# Mutating a nanobody against a SiaC family protein

The target was a SiaC family regulatory phosphoprotein domain-containing protein.

Target sequence: MEKIIINNQSGDTPKITLDKEANVFEICGKSFPENAVEFYSPVIKWINEYAQSPNPETIFTINLDYFNSSSSKKIFEILMKLEQITTTGGNILVKWYYDENDDVMFTRSKDIQDVLDIPIEFIKKTKPK

Starting nanobody, numbered sequentially along the chain: QVQLVESGGGSVQPGESLRLSCQASGRSVSNMEMAWYRQAPGKQRELVARIFRSGRTVYGDSAWGRFTISRDNTRNTVYLQMTSLNVEDTAVYYCNGVPYGDISEDEPPFYWGRGTQVTVSS

Predicted complex (target, then binder):
Amino acid sequence: MEKIIINNQSGDTPKITLDKEANVFEICGKSFPENAVEFYSPVIKWINEYAQSPNPETIFTINLDYFNSSSSKKIFEILMKLEQITTTGGNILVKWYYDENDDVMFTRSKDIQDVLDIPIEFIKKTKPK
Amino acid sequence: QVQLVESGGGSVQPGESLRLSCQASGRSVSNMEMAWYRQAPGKQRELVARIFRSGRTVYGDSAWGRFTISRDNTRNTVYLQMTSLNVEDTAVYYCNGVPYGDISEDEPPFYWGRGTQVTVSS
Repeated sequence: MEKIIINNQSGDTPKITLDKEANVFEICGKSFPENAVEFYSPVIKWINEYAQSPNPETIFTINLDYFNSSSSKKIFEILMKLEQITTTGGNILVKWYYDENDDVMFTRSKDIQDVLDIPIEFIKKTKPK
Repeated sequence: QVQLVESGGGSVQPGESLRLSCQASGRSVSNMEMAWYRQAPGKQRELVARIFRSGRTVYGDSAWGRFTISRDNTRNTVYLQMTSLNVEDTAVYYCNGVPYGDISEDEPPFYWGRGTQVTVSS
């Protein structure tokens, strides 16, 4: 399947890499697009197709400095699609990076873990000296 | 450091039953997603059964209705009860674990046992 690469040119949408052949799955940066449904629609479609015939081991990285509430709903939809991998025979781990001073983002990620049967590793980002 | 050790494999005749065990050390099986996979000669490794932290289970197509995965937190062990075995069940069976929560940067994301051989032949 064709890979998706979305570059963060304006700073209001994240960089997204979805590459089955390279086994790279990343959402990085900041997410407050004008239309989250429109921005994430091709990403969610890709992930839904991938989850039907996934690689044997998938590590999906979420490294967002900020995302608004409409993006939060789309991230949850993405994680629901990734959960399907556990039923199609693949292994999945989500690596969720969070700022040590951002309690709201950490709380949201923990709430998601309580609802979904998907392993999430929470990785604290420390600021450079 | 997590280690997964399978046991209980062996040779059986068609129609018989067998129970596999996966003893874990280094982390509780209740804080991992645990699974059994198998690989027959010349075939790709396939999911047999998975048990989530929640206790929910998922079965691969080949295991449906015949195999049962279970977890014993006291013994830190995951089991695969296999019934109505047939020749197509001949494979090496592997225990697999994916940790939840705080994982050290030096830990691998996916743990595998060495496998235990199951042979079904008349």

All the structures and binding outcomes below were computed, and none was measured.

## Variant 1: Pro109Gly

Pro109, in the binder's CDR3 loop, rested against target Ile59. For Pro109Gly, the predicted binding verdict was favorable, and the variant became the running best.

Gly109 only grazed target Leu93 and Glu121, but binder Gly101 and Ile103 gained backbone hydrogen bonds with target Phe122. Replacing rigid proline with flexible glycine probably let the loop settle along that target strand.

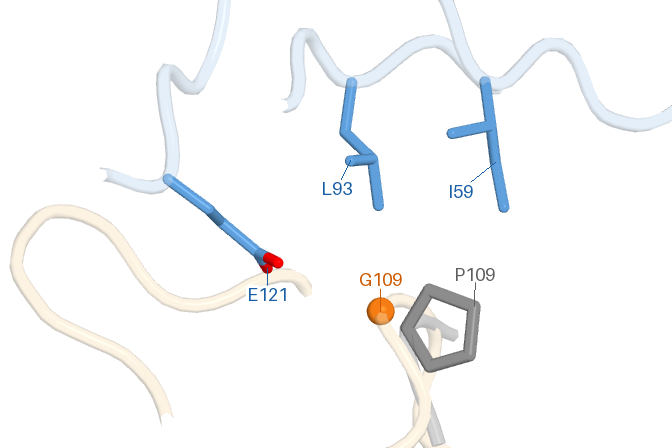
Pro109Gly, with the old side chain in gray, the new residue in orange, and target Ile59, Leu93 and Glu121 in blue. In every panel, a dashed line is a polar contact in that particular model; some don't hold up in repeat predictions, and the text doesn't count them.

## Variant 2: Arg56Val

Arg56 in CDR2 formed a salt bridge with target Asp117. With Arg56Val, predicted binding fell sharply.

No reliable bound arrangement emerged. Valine is short and uncharged, so loss of the salt bridge was the likely cause.

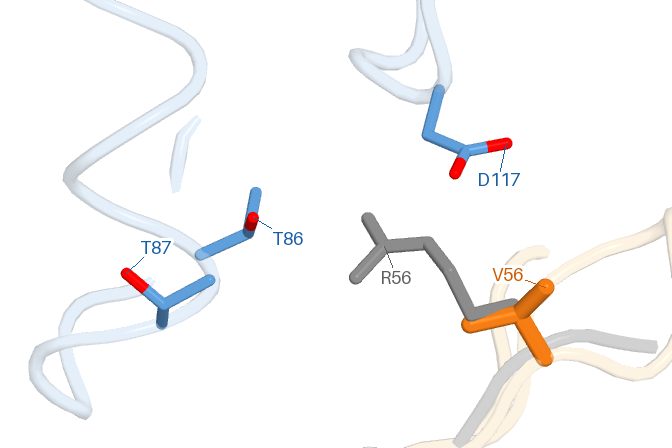
Arg56Val laid onto the earlier design's pose, near target Thr86, Thr87 and Asp117.

## Variant 3: Gly101Thr

Gly101 in CDR3 made backbone-to-backbone hydrogen bonds with target Ile120 and Phe122. Gly101Thr was predicted to underperform the running best by a wide margin.

Thr101 kept no stable contact, and binder Ile103 lost its backbone bond to target Phe122. A branched side chain probably could not fit the space or backbone shape that this pairing required.

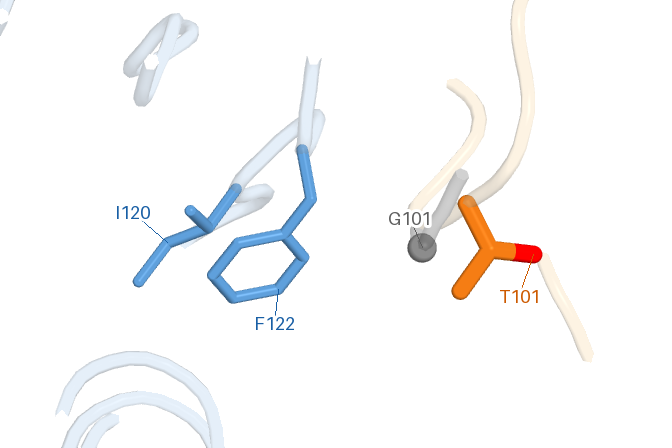
Gly101Thr beside target Ile120 and Phe122.

## Variant 4: Val98Pro

Val98 in CDR3 lay against target Leu93 and Pro119. The computed verdict on Val98Pro was strongly unfavorable.

The variant could not be placed on the target with confidence. Proline restricts the backbone and lacks an amide hydrogen, so it may have distorted the start of CDR3.

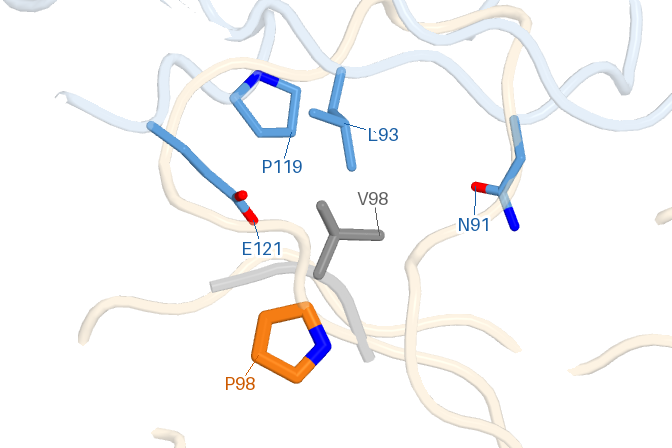
Val98Pro laid onto the earlier design's pose, near target Leu93 and Pro119.

## Variant 5: Arg56Tyr

Arg56Tyr put an aromatic ring in place of the CDR2 arginine that paired with target Asp117. Predicted binding dropped steeply.

The bound arrangement was again uncertain. Since neither small valine nor large tyrosine could stand in for arginine, positive charge seemed to matter more than bulk.

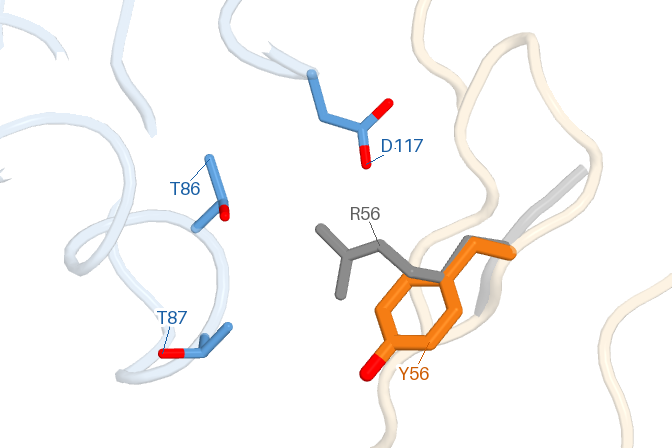
Arg56Tyr laid onto the earlier design's pose, near target Thr86, Thr87 and Asp117.

## Variant 6: Ser54Arg and Asp102Val

Ser54 in CDR2 hydrogen-bonded to target Asp117, while Asp102 in CDR3 brushed target Tyr98, Phe106 and Phe122. Together, Ser54Arg and Asp102Val outperformed the running best in the prediction, and both were carried forward.

Arg54 formed a salt bridge with target Asp117, leaned on target Val115 and hydrogen-bonded to that valine's backbone. Val102 packed against target Phe106. Both changes plausibly suited their surroundings, placing a positive charge by an acid and a nonpolar group by aromatic rings, but this variant could not separate their effects.

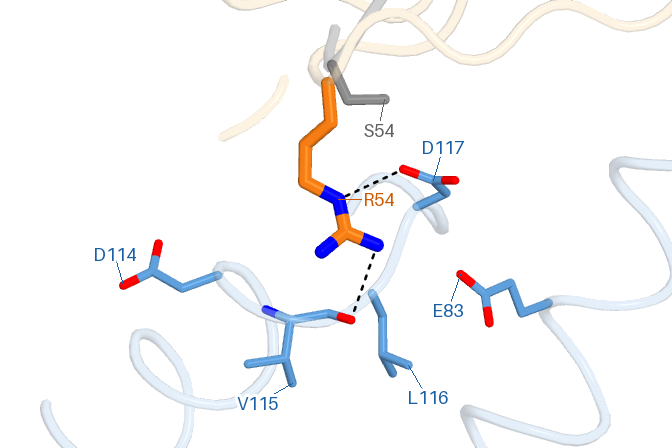
Ser54Arg with target Val115, Asp117 and nearby residues.

## Variant 7: Gly109Ser

Gly109 in CDR3 made only glancing contact with target Leu93 and Glu121. For Gly109Ser, the modelled verdict was heavily unfavorable.

Ser109 touched target Ile59 and hydrogen-bonded to target Lys95, and binder Tyr37 and Arg50 gained hydrogen bonds too. However, binder Arg54 lost its bond to target Val115, and binder Ile103 came off target Ile123. The new bonds apparently did not make up for a less suitable loop shape.

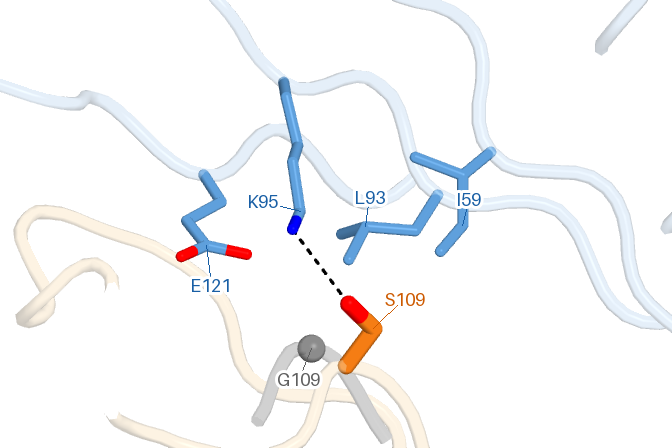
Gly109Ser among target Ile59, Leu93, Lys95 and Glu121.

## Variant 8: Phe110Gln

Phe110 in CDR3 covered a patch of target strands formed by Glu57, Ile59, Asn91, Ile92 and Leu93. With Phe110Gln, predicted binding went down.

Gln110 found no lasting partner. Binder Glu105 gained a hydrogen bond to target Thr126, but binder Arg50, Val58 and Asn96 lost contacts with target Thr86, Thr87 and Asn91, respectively. A flexible polar side chain was probably a poor replacement for a ring that steadied this area.

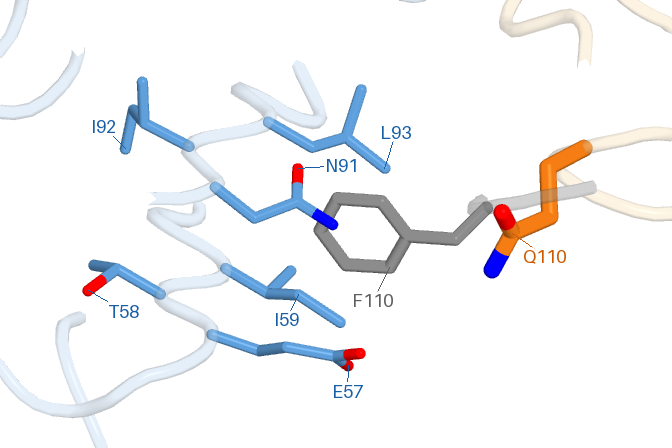
Phe110Gln with target Glu57, Ile59, Asn91 and Leu93.

## Variant 9: Pro99Ile and Phe110Ile

In CDR3, Pro99 lightly touched target Pro119, Ile120 and Glu121, and Phe110 spanned the patch around target Ile59 and Leu93. The combination of Pro99Ile and Phe110Ile was predicted to fall far short of the running best.

Ile99 merely skimmed target Ile120, and Ile110 retained only target Leu93. Hydrogen bonds rearranged elsewhere, and binder Ile103 left target Ile123. Reduced coverage of the patch may have contributed, but so may the removal of proline.

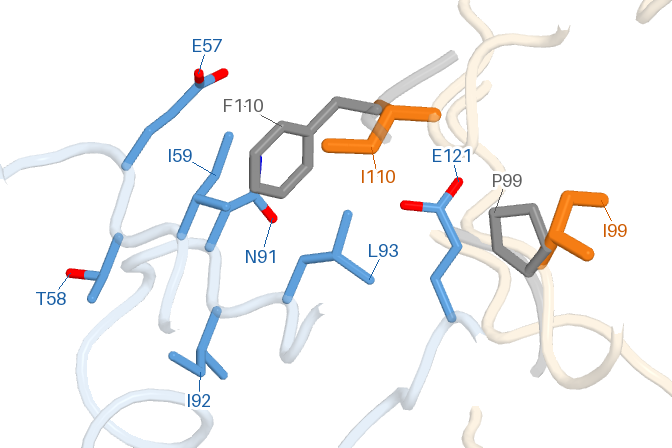
Phe110Ile and Pro99Ile with target Ile59, Asn91, Leu93 and Glu121.

## Variant 10: Gly109Pro

Gly109Pro restored the original CDR3 residue where glycine had been grazing target Leu93 and Glu121. The predicted verdict was strongly unfavorable.

Pro109 returned to target Ile59. As with serine, binder Tyr37 and Arg50 gained hydrogen bonds while binder Ile103 lost target Ile123. This shared pattern suggested that glycine's value lay in how it positioned the rest of the loop.

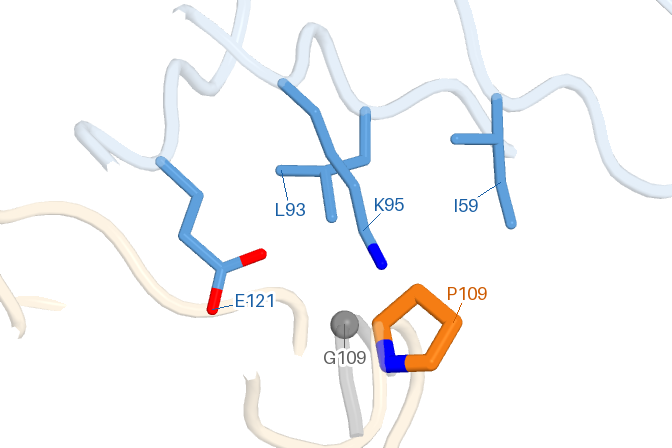
Gly109Pro with target Ile59, Leu93, Lys95 and Glu121.

## Variant 11: Phe110Val

Phe110Val put a small branched side chain in place of the CDR3 ring lying across target Ile59, Leu93 and their neighbors. Computed binding declined greatly.

Val110 scarcely reached target Leu93 and Glu121, and the contacts gained and lost elsewhere matched those seen with glutamine. Being nonpolar was apparently not enough without the breadth of the ring.

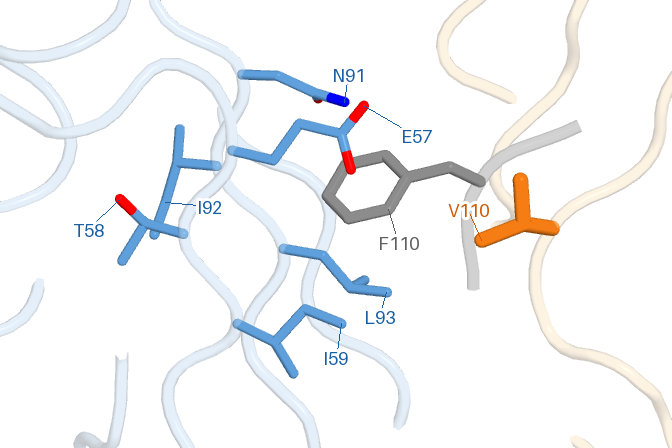
Phe110Val with target Glu57, Ile59, Asn91 and Leu93.

## Variant 12: Glu33Val

Glu33 in CDR1 sat against target Pro119. Glu33Val was predicted to outperform the running best and was kept alongside Ser54Arg, Asp102Val and Pro109Gly.

Val33 held the same contact, and binder Tyr100 gained packing against target Asp117. Valine likely suited the nonpolar proline ring better, and removing a negative charge near target Asp117 may also have helped.

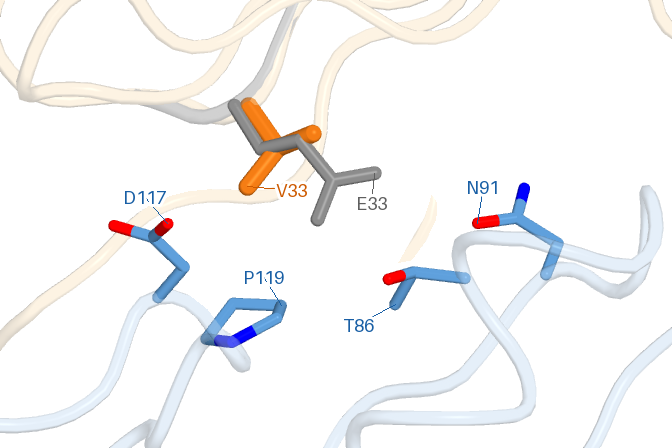
Glu33Val near target Thr86, Asn91, Asp117 and Pro119.

## Variant 13: Phe52His

Phe52 in CDR2 pressed against target Thr86 and Asp117. For Phe52His, the computed verdict was very unfavorable.

His52 touched the same residues, and contacts appeared elsewhere. However, target Asp117 lost its salt bridge with binder Arg54 and its backbone hydrogen bond with binder Tyr100. The smaller, more polar ring may have unsettled the network around that aspartate.

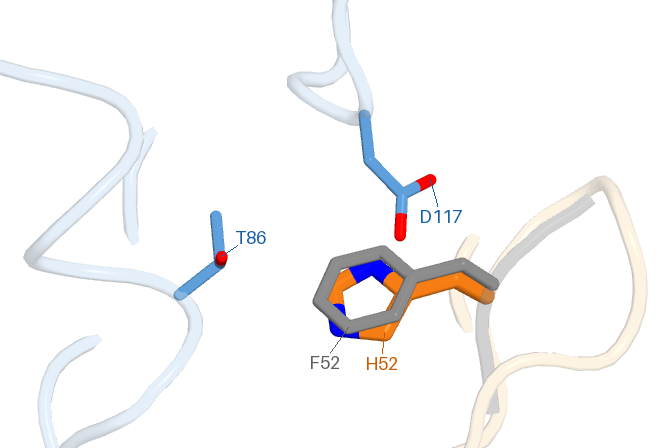
Phe52His beside target Thr86 and Asp117.

## Variant 14: Val102Asp

In the running best, Val102 in CDR3 now only brushed target Tyr98, Phe106 and Phe122. With the reversion Val102Asp, predicted binding went down sharply.

Asp102 made the same faint contacts, so these did not explain the result, although binder Tyr37 and Ile103 lost packing elsewhere. A charge beside aromatic rings may have been costly to shield from water. This single reversion suggested that valine mattered in its own right, while leaving the contribution of Ser54Arg unresolved.

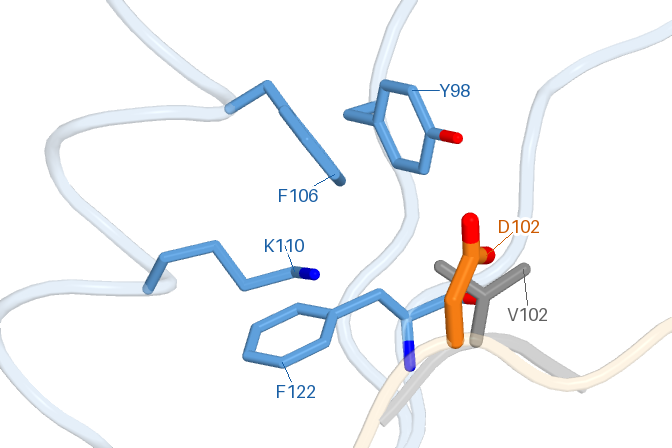
Val102Asp near target Tyr98, Phe106, Lys110 and Phe122.

## Variant 15: Arg50Pro

Arg50 in CDR2 hydrogen-bonded to the backbone of target Thr86 and Gly90. In the prediction, Arg50Pro trailed far behind the running best.

Pro50 had no persistent contact, binder Phe110 lost part of its patch, and binder Trp112 lost its hydrogen bond to target Glu57. Proline cannot donate arginine's hydrogen bonds and may also have strained the binder's backbone.

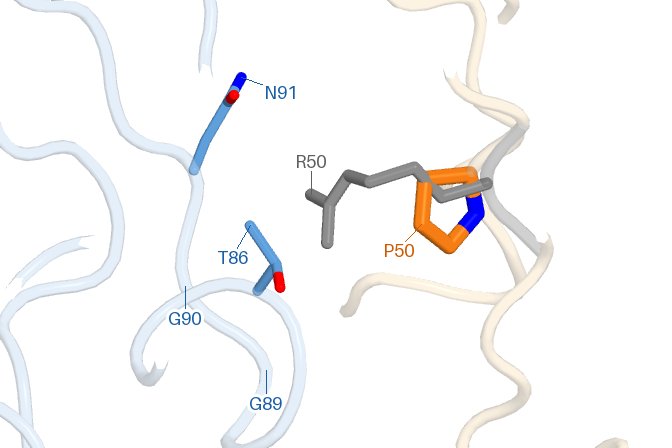
Arg50Pro with target Thr86, Gly89, Gly90 and Asn91.

## Variant 16: Tyr100Leu

Tyr100 in CDR3 nestled against target Gln113, Asp117 and Pro119, and hydrogen-bonded to the aspartate's backbone. The modelled verdict on Tyr100Leu was strongly unfavorable.

Leu100 kept only target Pro119, although binder Val102 gained packing against target Phe106. Leucine probably lacked both the reach of the ring and the bonding ability of its hydroxyl.

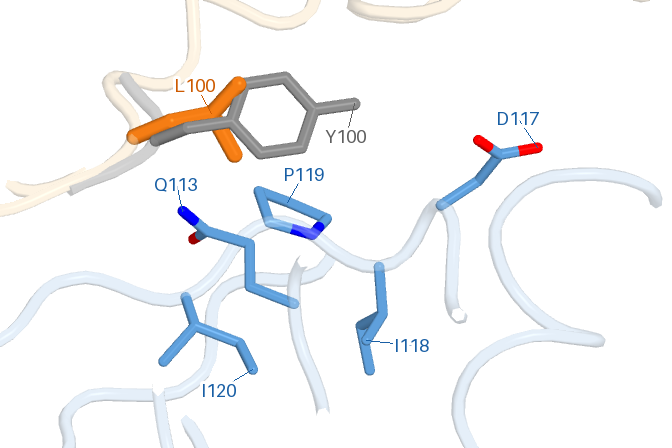
Tyr100Leu with target Gln113, Asp117 and Pro119.

## Variant 17: Gly109Pro with Val33 in place

Gly109 in CDR3 still skimmed target Leu93 and Glu121 when Gly109Pro was tried on the updated running best. Predicted binding decreased.

This time Pro109 lay against target Leu93 and Lys95, while binder Tyr37, Phe110 and Trp112 lost contacts with target Asn91, Ile92 and Glu57, respectively. The details differed from the earlier reversion, but again pointed to a need for glycine's backbone freedom.

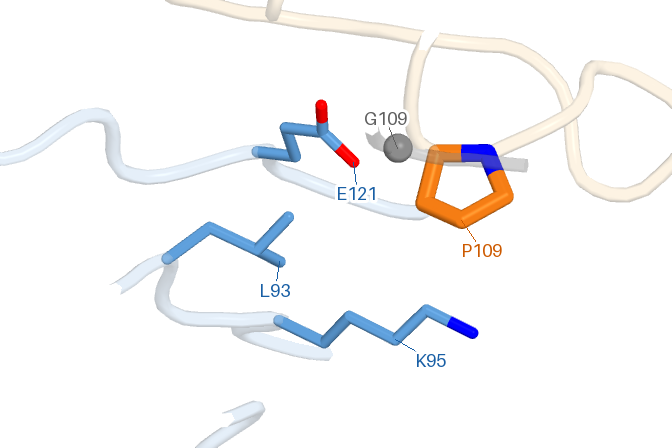
Gly109Pro beside target Leu93, Lys95 and Glu121.

## Variant 18: Ile103Lys and Phe110Leu

In CDR3, Ile103 touched target Glu121 and Ile123 and paired with the backbone of target Phe122, while Phe110 covered the patch around target Ile59. Ile103Lys with Phe110Leu was predicted to underperform the running best severely.

Lys103 kept the backbone bond and formed a salt bridge with target Glu121, but lost target Ile123. Leu110 hardly reached target Glu57 and Asn91. Loss of the ring was a plausible cause, given the other substitutions there, though the lysine's effect was not isolated.

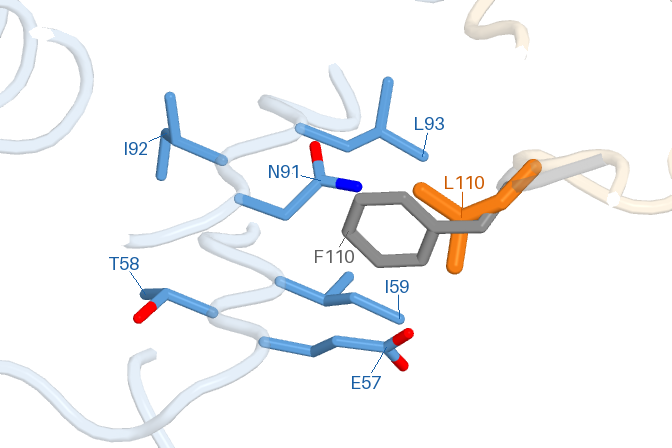
Phe110Leu with target Glu57, Ile59, Asn91 and Leu93.

## The final design: Glu33Val, Ser54Arg, Asp102Val and Pro109Gly

Variant 12 was the best overall. Its predicted binding was far better than that of the starting nanobody, and its interface was modelled with confidence.

Final sequence: QVQLVESGGGSVQPGESLRLSCQASGRSVSNMVMAWYRQAPGKQRELVARIFRRGRTVYGDSAWGRFTISRDNTRNTVYLQMTSLNVEDTAVYYCNGVPYGVISEDEPGFYWGRGTQVTVSS

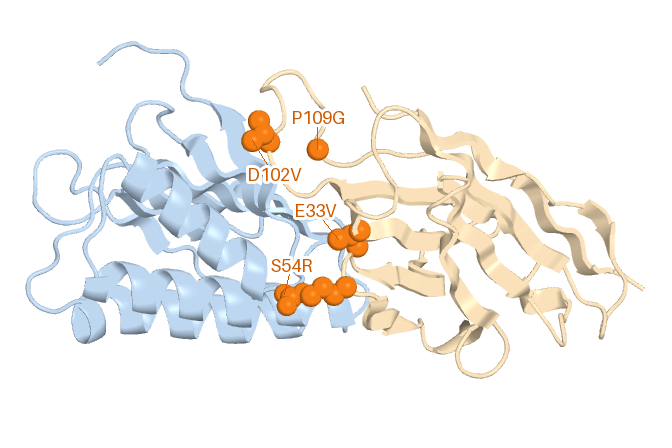
The whole final complex, with the target in pale blue, the binder in pale orange and the side chains that differ from the start as orange spheres.

## What this target wants from a binder

The predictions favored a CDR3 that paired with the target strand at Ile120 and Phe122 through the backbones of binder Gly101 and Ile103. Glycine was preferred at binder positions 101 and 109, even though serine and proline at 109 touched the target more directly.

Around target Asp117, they favored positive charge and aromatic rings: binder Arg56, Phe52 and Tyr100, joined by Arg54, which was never tested alone. Binder Arg50 supplied hydrogen bonds to the target backbone at Thr86 and Gly90.

On the nonpolar surfaces, they favored the broad ring of binder Phe110 over target Ile59 and Leu93, valines at binder positions 33 and 98 against target Pro119, and binder Val102 near target Phe106.

The binder changes they disfavored were acidic residues at 33 and 102, proline at 50, 98 or 109, neutral replacements for Arg56, histidine at 52, and the nonaromatic side chains tried at 100 and 110.